Scientist: The site on the serine/threonine-protein kinase BtrW mixes greasy side chains with charged ones across helices and loops. How does a nanobody cover the first kind without burying the second unpartnered?

The target sequence is: MPQMIAERSWRFPNRMPALTKVVREVSAWMDELPFSNRAKYSATLTVEEMGSNIVKYAYDDSDEHEIHLHMVANQDVVEITFEDDGHPFDPTQQPPPDMEKIVAAPKSGGLGIELVRRISEKMHYFRQNNRNRLTVAIRRLEAHDTQLLAFT

The starting nanobody is: EVQLVESGGGLVQPGGSLRLSCAASGRTFSIYLVAWYRQAPGKGRELVAGIFLGDDINYADSVKGRFTISRDNAKNTLYLQMNSLRPEDTAVYYCAVLVFNIIFDDDDPPGIKYYWGQGTLVTVSS

In silico complex, binder last:
Amino acid sequence: MPQMIAERSWRFPNRMPALTKVVREVSAWMDELPFSNRAKYSATLTVEEMGSNIVKYAYDDSDEHEIHLHMVANQDVVEITFEDDGHPFDPTQQPPPDMEKIVAAPKSGGLGIELVRRISEKMHYFRQNNRNRLTVAIRRLEAHDTQLLAFT
Amino acid sequence: EVQLVESGGGLVQPGGSLRLSCAASGRTFSIYLVAWYRQAPGKGRELVAGIFLGDDINYADSVKGRFTISRDNAKNTLYLQMNSLRPEDTAVYYCAVLVFNIIFDDDDPPGIKYYWGQGTLVTVSS
């Protein structure tokens, strides 16, 4: 049974400046945890891409909506859960990543979701009470972490 | 930031071979994709081959079985071995890396960043 190391939640409006602040706080929070650098970057990427997807595409109006982010770190993974009350969107029903999609588009939510699927240990979507809930697990340590182009 | 320099391009006859190199320098934190792209005259840039997360290799259908992407981490160099070259392979070839930039400053928000080389011309002609 994995022991929980840490847990933290954020609530923020569906606005890109608010998300950017949350991403900075997540990065700082992950720096306090005994995770590999690749895991910290992957978790932070996941938060940025999943959050930006909600901000940009989950709502048809210009009203302010609240996004909930909950992160739980244990010995094996960090689990990242987003909740929003926007339109249904299940990223787990997307086809396997297409290299052309990964590299053809500028940074956006759509490309980011496909990348998150490939870097995650688990991705689970649930819709209940008109709320989307998406949980992504990122491994704490990579068993076969290979640096392709790395400089220190 | 990352600097990428391609080499190995040139003029070659159909059926010939070339080996492209991409030397990387600078600082990187996490690289999710290293790849070769090409741009033929009057066309958009297209993916040729890529290595995702260090071990997931993908090729464009048009080059499968003819091109091989590889890397040498000790030399910080990405390679593209091109065999059985065809005139339609004529293009400027670029290497690229995709990183997630989380070095925050006030003017550089976090995000996926691409770094590109200047390109090396490959001409396949009789």
């Amino acid at each position: 049974m994995p022991q929980m190391i840490a847990e933290r939640s954020w609530r923020f409006p569906n606005r890109m400046p608010a998300l950017t602040k949350v991403v900075r706080e997540v990065s700082a929070w992950m720096d306090e945890l005994p995770f590999s650098n690749r895991a910290k970057y992957s978790a932070t990427l996941t938060v940025e891409e999943m959050g930006s997807n909600i901000v940009k595409y989950a709502y048809d109006d210009s009203d302010e909506h609240e996004i909930h982010l909950h992160m739980v770190a244990n010995q094996d993974v960090v689990e990242i859960t987003f909740e929003d009350d926007g339109h249904p969107f299940d990223p787990t029903q997307q086809p396997p990543p297409d290299m052309e999609k990964i590299v053809a588009a500028p940074k956006s939510g759509g490309l980011g979701i496909e990348l998150v699927r490939r870097i995650s240990e688990k991705m689970h979507y649930f819709r209940q009470n008109n709320r989307n809930r998406l949980t992504v697990a990122i491994r704490r340590l990579e068993a076969h972490d290979t640096q392709l182009l790395a400089f220190t | 930031e990352v600097q990428l320099v391609e080499s190995g391009g040139g003029l070659v006859q159909p059926g010939g071979s070339l080996r492209l190199s991409c030397a990387a320098s600078g600082r990187t934190f996490s690289i999710y994709l290293v790849a070769w792209y090409r741009q033929a005259p009057g066309k958009g840039r297209e993916l040729v081959a890529g290595i995702f997360l260090g071990d997931d290799i993908n090729y464009a259908d048009s080059v499968k079985g003819r091109f091989t992407i590889s890397r040498d981490n000790a030399k910080n160099t990405l390679y593209l071995q091109m065999n059985s070259l065809r005139p339609e392979d004529t293009a400027v070839y670029y290497c690229a890396v995709l990183v997630f930039n989380i070095i925050f400053d006030d003017d550089d928000p976090p995000g996926i960043k691409y770094y590109w080389g200047q390109g090396t011309l490959v001409t396949v002609s009789s």

Colleague: A ranked series of variants lets us examine that. Nothing is measured in a lab; structures and outcomes alike are computed. Each trial is compared with the reference, meaning the best design so far. Numbering runs sequentially along each chain, without an antibody scheme.

Scientist: The first trial makes the binder changes Leu53→Lys in CDR2 and Phe104→Leu in CDR3. The start has no reliably modelled pose, so its contacts are unknown. Is this variant predicted to bind less well than the reference?

Colleague: Yes, less well. Its placement is uncertain too, so contacts cannot say whether the added charge or the lost ring matters.

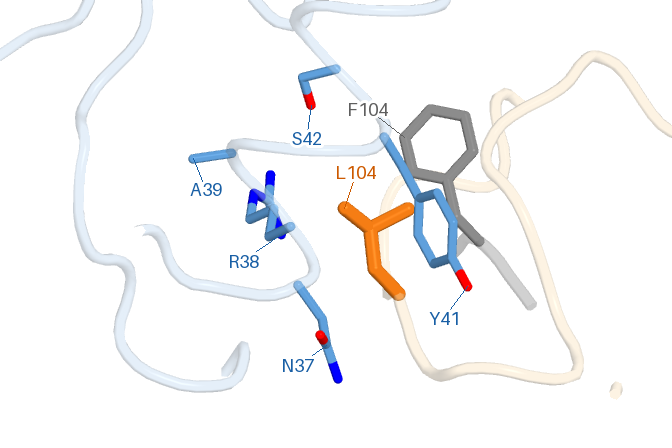
Phe104→Leu near target Arg38 and Tyr41, with the old binder laid onto the new pose, the old side chain gray, the new one orange and target residues blue. In every panel, a dashed line is a polar contact in that particular model; some don't hold up in repeat predictions, and the text doesn't count them.

Scientist: What would you expect Phe52→Leu in CDR2 and Phe100→Leu in CDR3 to do to binding strength, if anything?

Colleague: Probably weaken it. Both positions stay hydrophobic but give up a broad aromatic face. That may cost packing, though there is no dependable pose to check.

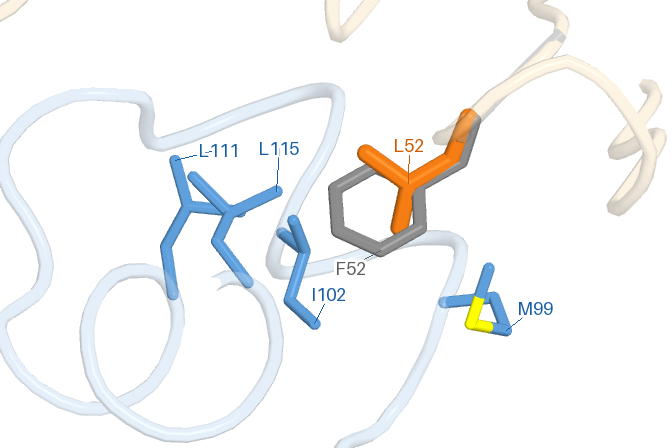
Phe52→Leu near target Met99, Leu111 and Leu115, with the old binder laid onto the new pose.

Scientist: Are Ile102→Trp and Pro110→Gln, both in CDR3, tolerated without loss of predicted affinity?

Colleague: No, predicted affinity is lost. Tryptophan adds bulk, and removing proline frees the backbone. Either might hurt, but the pose remains unresolved.

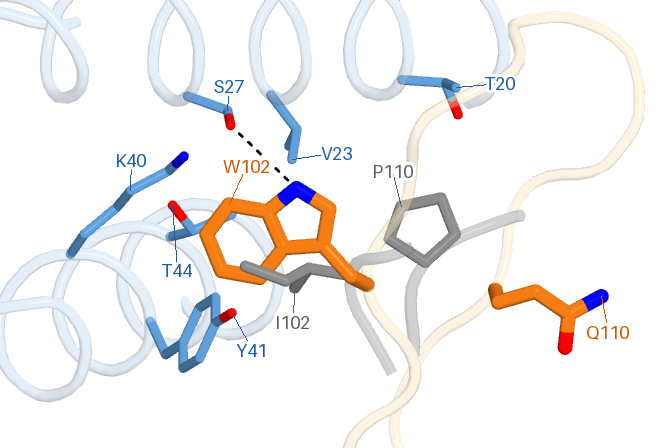
Ile102→Trp and Pro110→Gln near target Thr20, Val23, Tyr41 and Thr44.

Scientist: True or false: with Ile51→Leu and Leu53→Asn in CDR2, the binder is no longer expected to bind as well as the reference.

Colleague: True, it is expected to bind less well. One change moves a branch point and the other introduces a polar amide, but without a trustworthy pose the cause stays open.

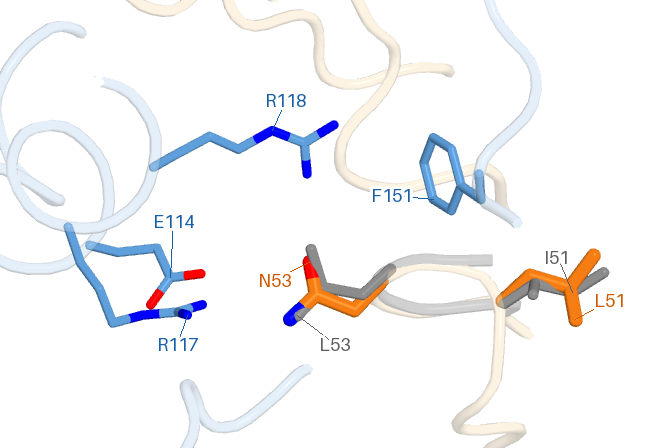
Leu53→Asn and Ile51→Leu near target Glu114, Arg117 and Arg118, with the old binder laid onto the new pose.

Scientist: For predicted binding, is Leu33→Glu in CDR1 with Ile51→Val in CDR2 an upgrade or a downgrade?

Colleague: A downgrade, so the start remains the reference. Glutamate is costly to bury and valine fills less space, although the placement is too uncertain to blame either.

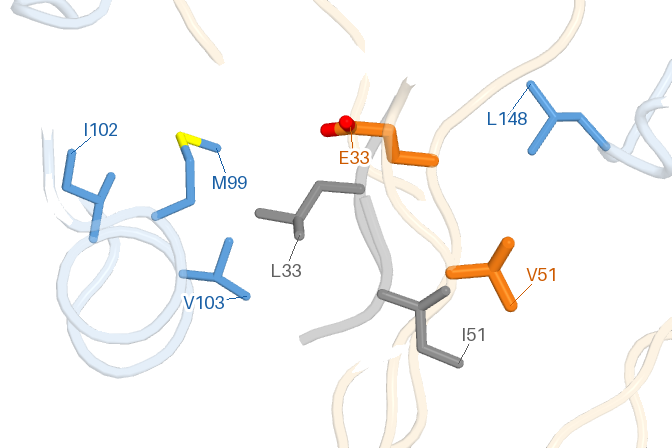
Leu33→Glu and Ile51→Val near target Met99, Ile102, Val103 and Leu148.

Scientist: Take Ser30→Pro in CDR1 with Leu53→Ile in CDR2. Is that variant predicted to bind less well than the reference?

Colleague: No, it is predicted to bind far better, and both changes carry forward. There is now a well-defined pose. Binder Pro30 rests against target Arg38 and Tyr41, while binder Ile53 contacts target Arg118 and Thr146 and hydrogen-bonds to that arginine through its backbone. Proline and beta-branched isoleucine both restrict the backbone, so they may hold the loops in a suitable shape. Their contributions cannot be separated here.

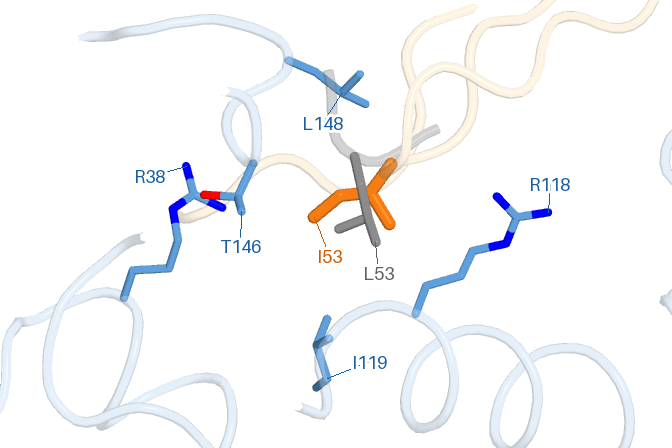
Leu53→Ile near target Arg118, Ile119 and Thr146.

Scientist: In CDR3, binder Phe100 lies against target Thr44, Leu45 and Glu48, and binder Ile102 against target Tyr41 and Thr44. What would you expect from Phe100→Ser with Ile102→Ala?

Colleague: Probably weaker binding. Ser100 only grazes target Tyr41 and Leu45, and Ala102 makes no lasting contact. New contacts elsewhere, including a backbone hydrogen bond from binder Gly111 to target Glu48, apparently cannot replace the hydrophobic cover over this helix.

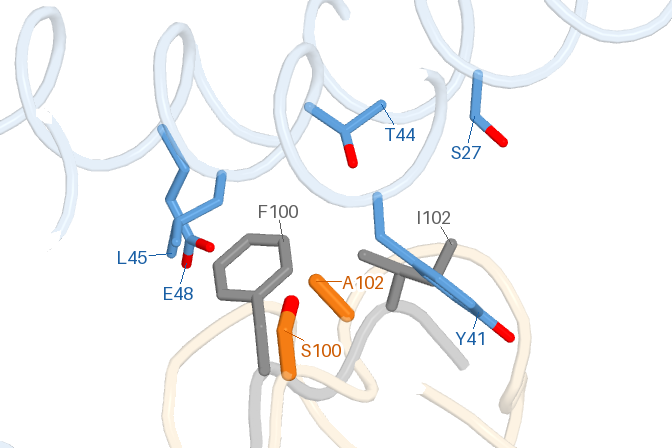
Phe100→Ser and Ile102→Ala near target Tyr41, Thr44, Leu45 and Glu48.

Scientist: Binder Ile112 in CDR3 touches target Leu111 and Leu115. Is Ile112→Leu tolerated without loss of predicted affinity?

Colleague: Yes, and predicted affinity even improves, making this the reference. Leu112 meets target Glu49 and Leu115, and binder Pro110 gains contact with target Thr20. The two side chains are isomers, so the benefit probably comes from shape, with the branch one carbon farther from the backbone.

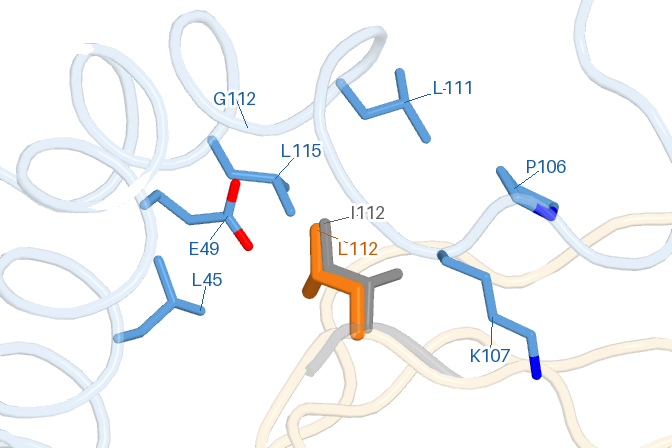
Ile112→Leu near target Leu45, Glu49, Leu111 and Leu115.

Scientist: Binder Arg27 in CDR1 hydrogen-bonds to target Tyr41, and binder Leu98 in CDR3 contacts target Leu111. True or false: with Arg27→Phe and Leu98→Tyr, predicted binding falls below the reference.

Colleague: False; it is predicted to bind about as well, and the reference stays. Phe27 just brushes target Phe151 and Thr152, while Tyr98 keeps the contact with target Leu111. Binder Pro30 and Tyr32 lose target Arg38 and Ile119, respectively. The hydrogen bond seems dispensable, unless gains and losses cancel.

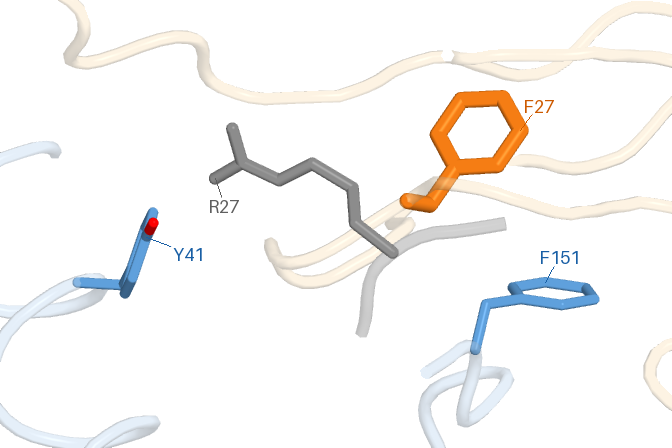
Arg27→Phe near target Tyr41 and Phe151.

Scientist: In CDR3, binder Pro110 sits against target Thr20 and Val23, and binder Gly111 skims target Glu48. Is Pro110→Leu with Gly111→Arg a predicted upgrade or downgrade?

Colleague: A large downgrade. Arg111 forms a salt bridge with target Glu48, but Leu110 has no stable contact, and binder Phe52 and Phe100 lose target Leu111 and Glu48, respectively. Proline and glycine may support a loop shape that is worth more than the new charge pair.

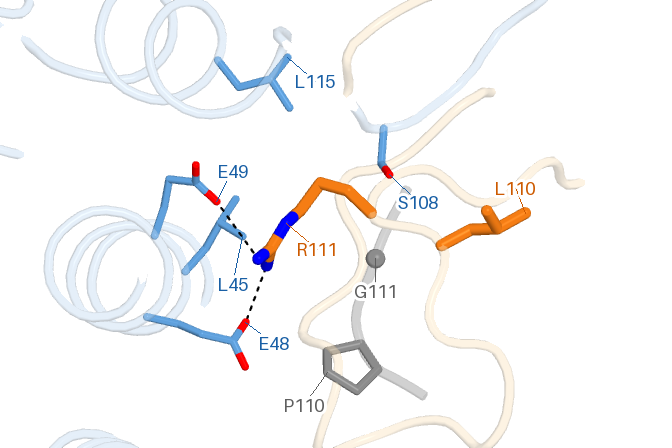
Pro110→Leu and Gly111→Arg near target Leu45, Glu48 and Glu49, with the old binder laid onto the new pose.

Scientist: Binder Phe29 in CDR1 touches target Tyr41, and binder Phe52 in CDR2 touches target Leu111, Glu114, Leu115 and Arg118. Is the variant with Phe29→Ser and Phe52→Ile predicted to bind less well?

Colleague: No, better, and it becomes the reference. Ser29 still meets target Tyr41, Ile52 contacts target Met99, Leu115 and Arg118, and binder Leu112 now reaches target Leu45. Smaller side chains may let the surfaces settle together, though neither change is isolated. The earlier leucine at binder position 52 came with Phe100→Leu, so that loss need not mean position 52 requires a ring.

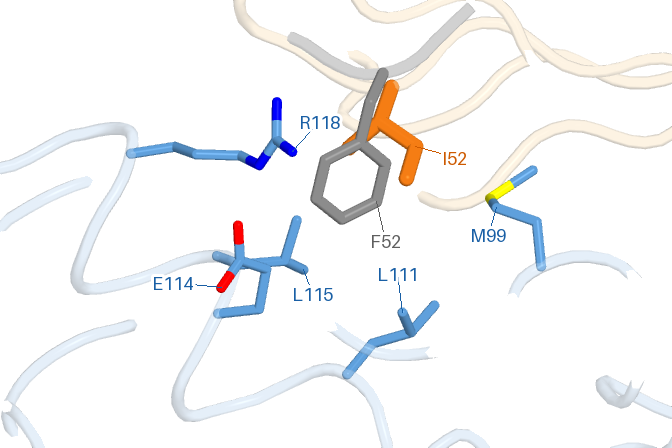
Phe52→Ile near target Met99, Leu115 and Arg118.

Scientist: Binder Tyr114 in CDR3 makes only glancing contact with target Ile102, Ala105, Ser108 and Leu111. What would you expect Tyr114→Leu to do to binding strength?

Colleague: Probably nothing much, and it is not kept. Leu114 leans on target Pro106. The tyrosine seems to contribute little that a leucine cannot match.

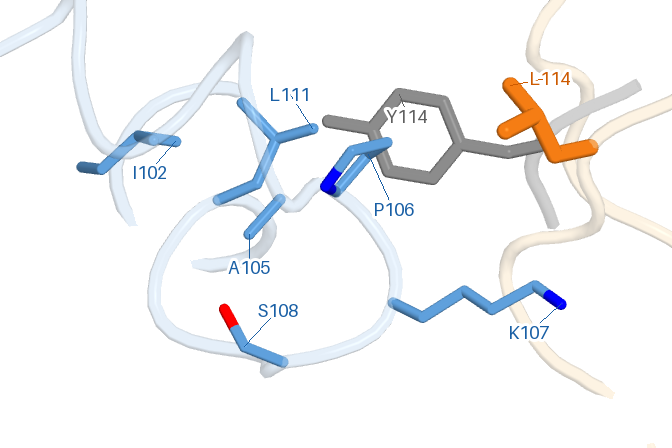
Tyr114→Leu near target Ala105, Pro106 and Ser108.

Scientist: Binder Gly54 in CDR2 grazes target Arg118, and binder Leu98 in CDR3 now only brushes target Leu111 and Leu115. Are Gly54→Glu and Leu98→Asn tolerated without loss of predicted affinity?

Colleague: No, predicted affinity drops sharply. Glu54 contacts target Thr146 and Asn98 keeps the same faint contacts, but binder Ile53 loses its backbone hydrogen bond to target Arg118. Glycine may permit the turn that presents this bond, though a polar asparagine beside two leucines could also cost something.

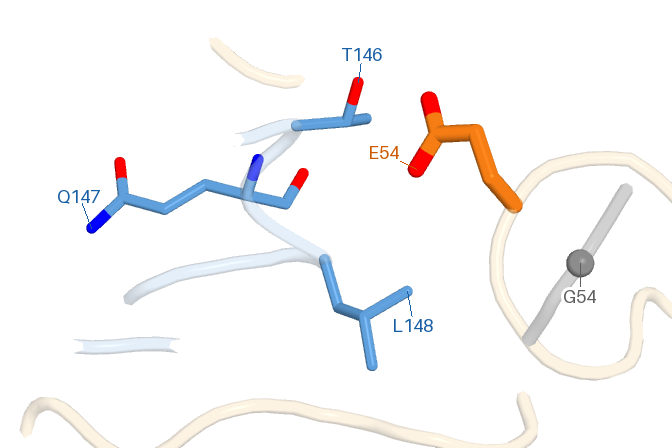
Gly54→Glu near target Thr146, Gln147 and Leu148, with the old binder laid onto the new pose.

Scientist: Binder Leu112 in CDR3 nestles against target Leu45, Glu49 and Leu115. True or false: with Leu112→Thr, the binder is no longer expected to bind as well.

Colleague: True, it is expected to bind far less well. Thr112 merely skims target Lys107, Ser108 and Leu111. Binder Phe100 gains other contacts but leaves target Thr44 and Glu48. Threonine is probably too short and polar to span target Leu45 and Leu115.

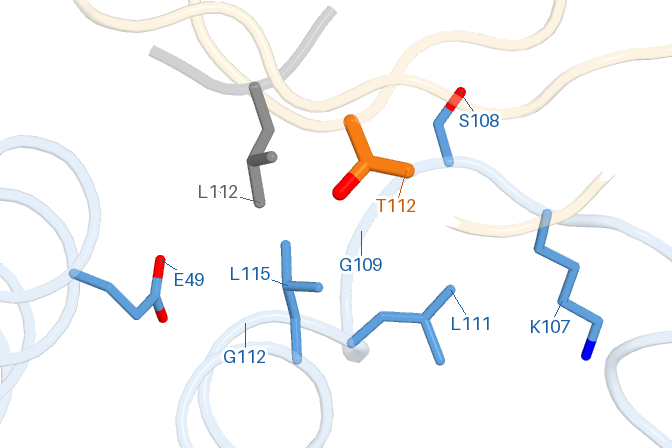
Leu112→Thr near target Lys107, Ser108, Leu111 and Leu115.

Scientist: Starting from the same leucine and its contacts, is Leu112→Met an upgrade or a downgrade for predicted binding?

Colleague: A large downgrade. Met112 contacts target Leu111 and Leu115, as isoleucine does, and misses target Leu45 and Glu49. Binder Pro110 also loses target Thr20, and gains elsewhere do not compensate. Hydrophobicity alone seems insufficient, with leucine's forked end fitting better than a flexible, unbranched chain.

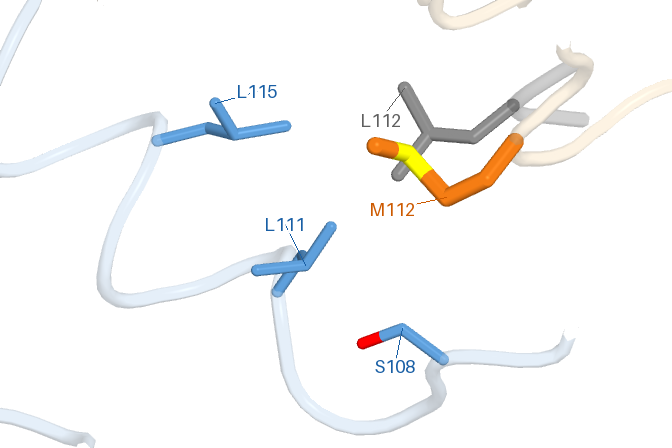
Leu112→Met near target Ser108, Leu111 and Leu115, with the old binder laid onto the new pose.

Scientist: Binder Ile53 in CDR2 holds target Arg118 through both packing and a backbone hydrogen bond. Is the Ile53→Ala variant predicted to bind less well than the reference?

Colleague: Yes, less well. The hydrogen bond survives but the packing goes, and farther away binder Tyr37 and Phe104 lose target Ala104 and Val23, respectively. A methyl group probably neither covers the arginine nor steadies the loop as isoleucine does.

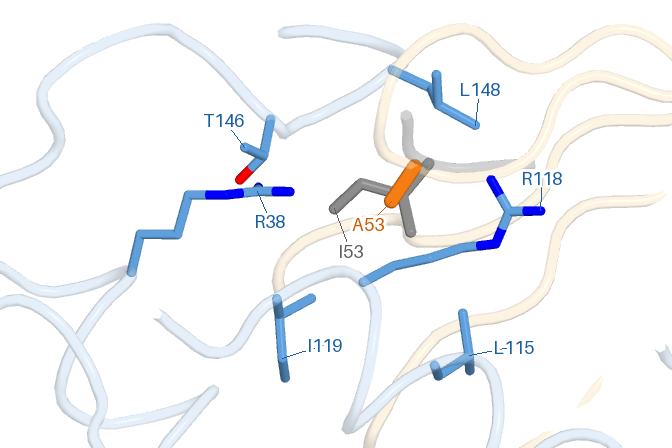
Ile53→Ala near target Arg118, Ile119 and Thr146.

Scientist: Binder Ile31 in CDR1 rests on target Leu149 and Phe151, and binder Leu112 on target Leu45, Glu49 and Leu115. What would you expect from Ile31→Tyr with Leu112→Phe?

Colleague: Probably much weaker binding. Tyr31 retains only target Phe151. Phe112 keeps leucine's partners, but the binder shifts, gaining some contacts while its Val34, Tyr37 and Phe100 lose target Leu149, Ala104 and Thr44, respectively. Either ring, or both, may be too bulky for the original fit.

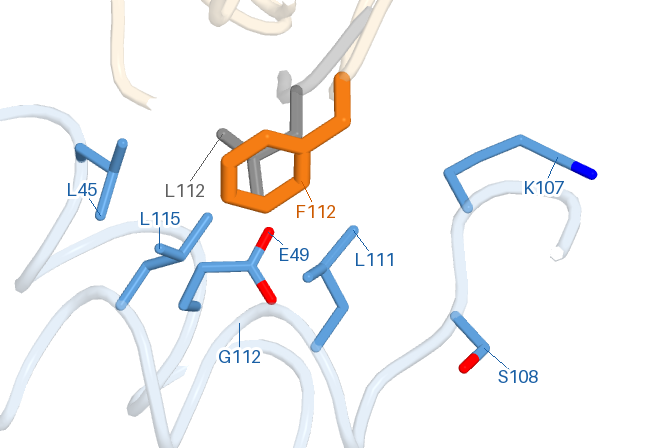
Leu112→Phe near target Leu45, Glu49 and Leu115.

Scientist: Binder Tyr59 in CDR2 lightly touches target Glu100, while binder Phe100 in CDR3 covers target Thr44, Leu45 and Glu48. Are Tyr59→Arg and Phe100→Gln tolerated without loss of predicted affinity?

Colleague: No, predicted affinity is lost. Arg59 still hardly reaches target Glu100. Gln100 hydrogen-bonds to target Thr44 and the Tyr41 backbone, and lies against target Tyr41 and Leu45. Among other rearrangements, binder Ser29 and Ile53 lose their packing with target Tyr41 and Arg118, respectively. The new hydrogen bonds may not repay the cost of shedding water and losing the ring, though the arginine could share the blame.

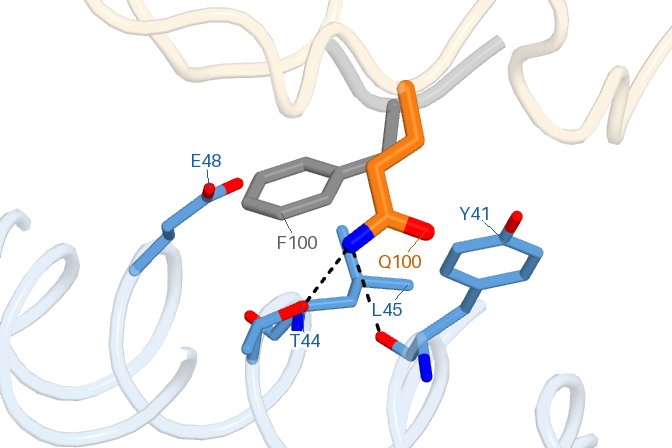
Phe100→Gln near target Tyr41, Thr44, Leu45 and Glu48.

Scientist: Which design ranks highest overall?

Colleague: The one carrying Phe29→Ser, Ser30→Pro, Phe52→Ile, Leu53→Ile and Ile112→Leu. It is predicted to bind far better than the start, with a confidently modelled interface.

Its sequence is: EVQLVESGGGLVQPGGSLRLSCAASGRTSPIYLVAWYRQAPGKGRELVAGIIIGDDINYADSVKGRFTISRDNAKNTLYLQMNSLRPEDTAVYYCAVLVFNIIFDDDDPPGLKYYWGQGTLVTVSS

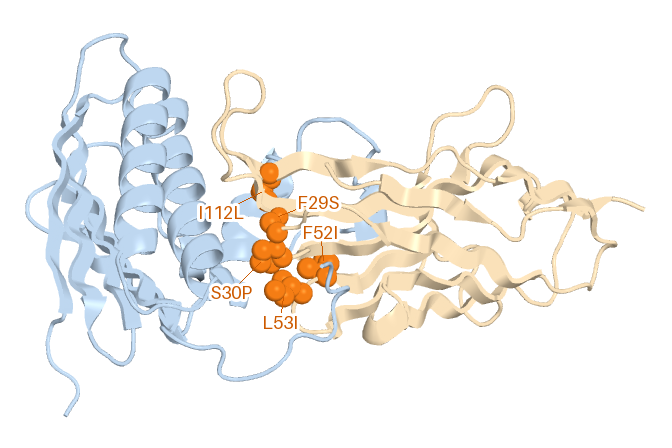
The whole final complex, with the target pale blue, the binder pale orange and side chains that differ from the start as orange spheres.

Scientist: So what does this target want from a binder?

Colleague: The predictions favor closely fitted hydrophobic side chains over its helices. The clearest case is leucine at binder position 112, spanning target Leu45, Glu49 and Leu115, where isoleucine, threonine and methionine each do worse. At binder position 53, isoleucine beats alanine, adding packing to a backbone hydrogen bond with target Arg118, which also forms a salt bridge with binder Asp56.

Paired changes give less direct support for a ring at binder position 100 and isoleucine at 102, together covering the target helix from Tyr41 to Glu48. The same caution applies to binder Pro30 against target Arg38 and Tyr41, binder Ile31 against target Leu149 and Phe151, and binder Ile52 against target Met99, Leu115 and Arg118. Binder position 114 appears more forgiving.

The predictions also favor keeping binder Gly54, Pro110 and Gly111, which probably shape the loops. They disfavor putting rings at binder positions 31 and 112 together, and giving up fitted packing for an extra hydrogen bond or salt bridge.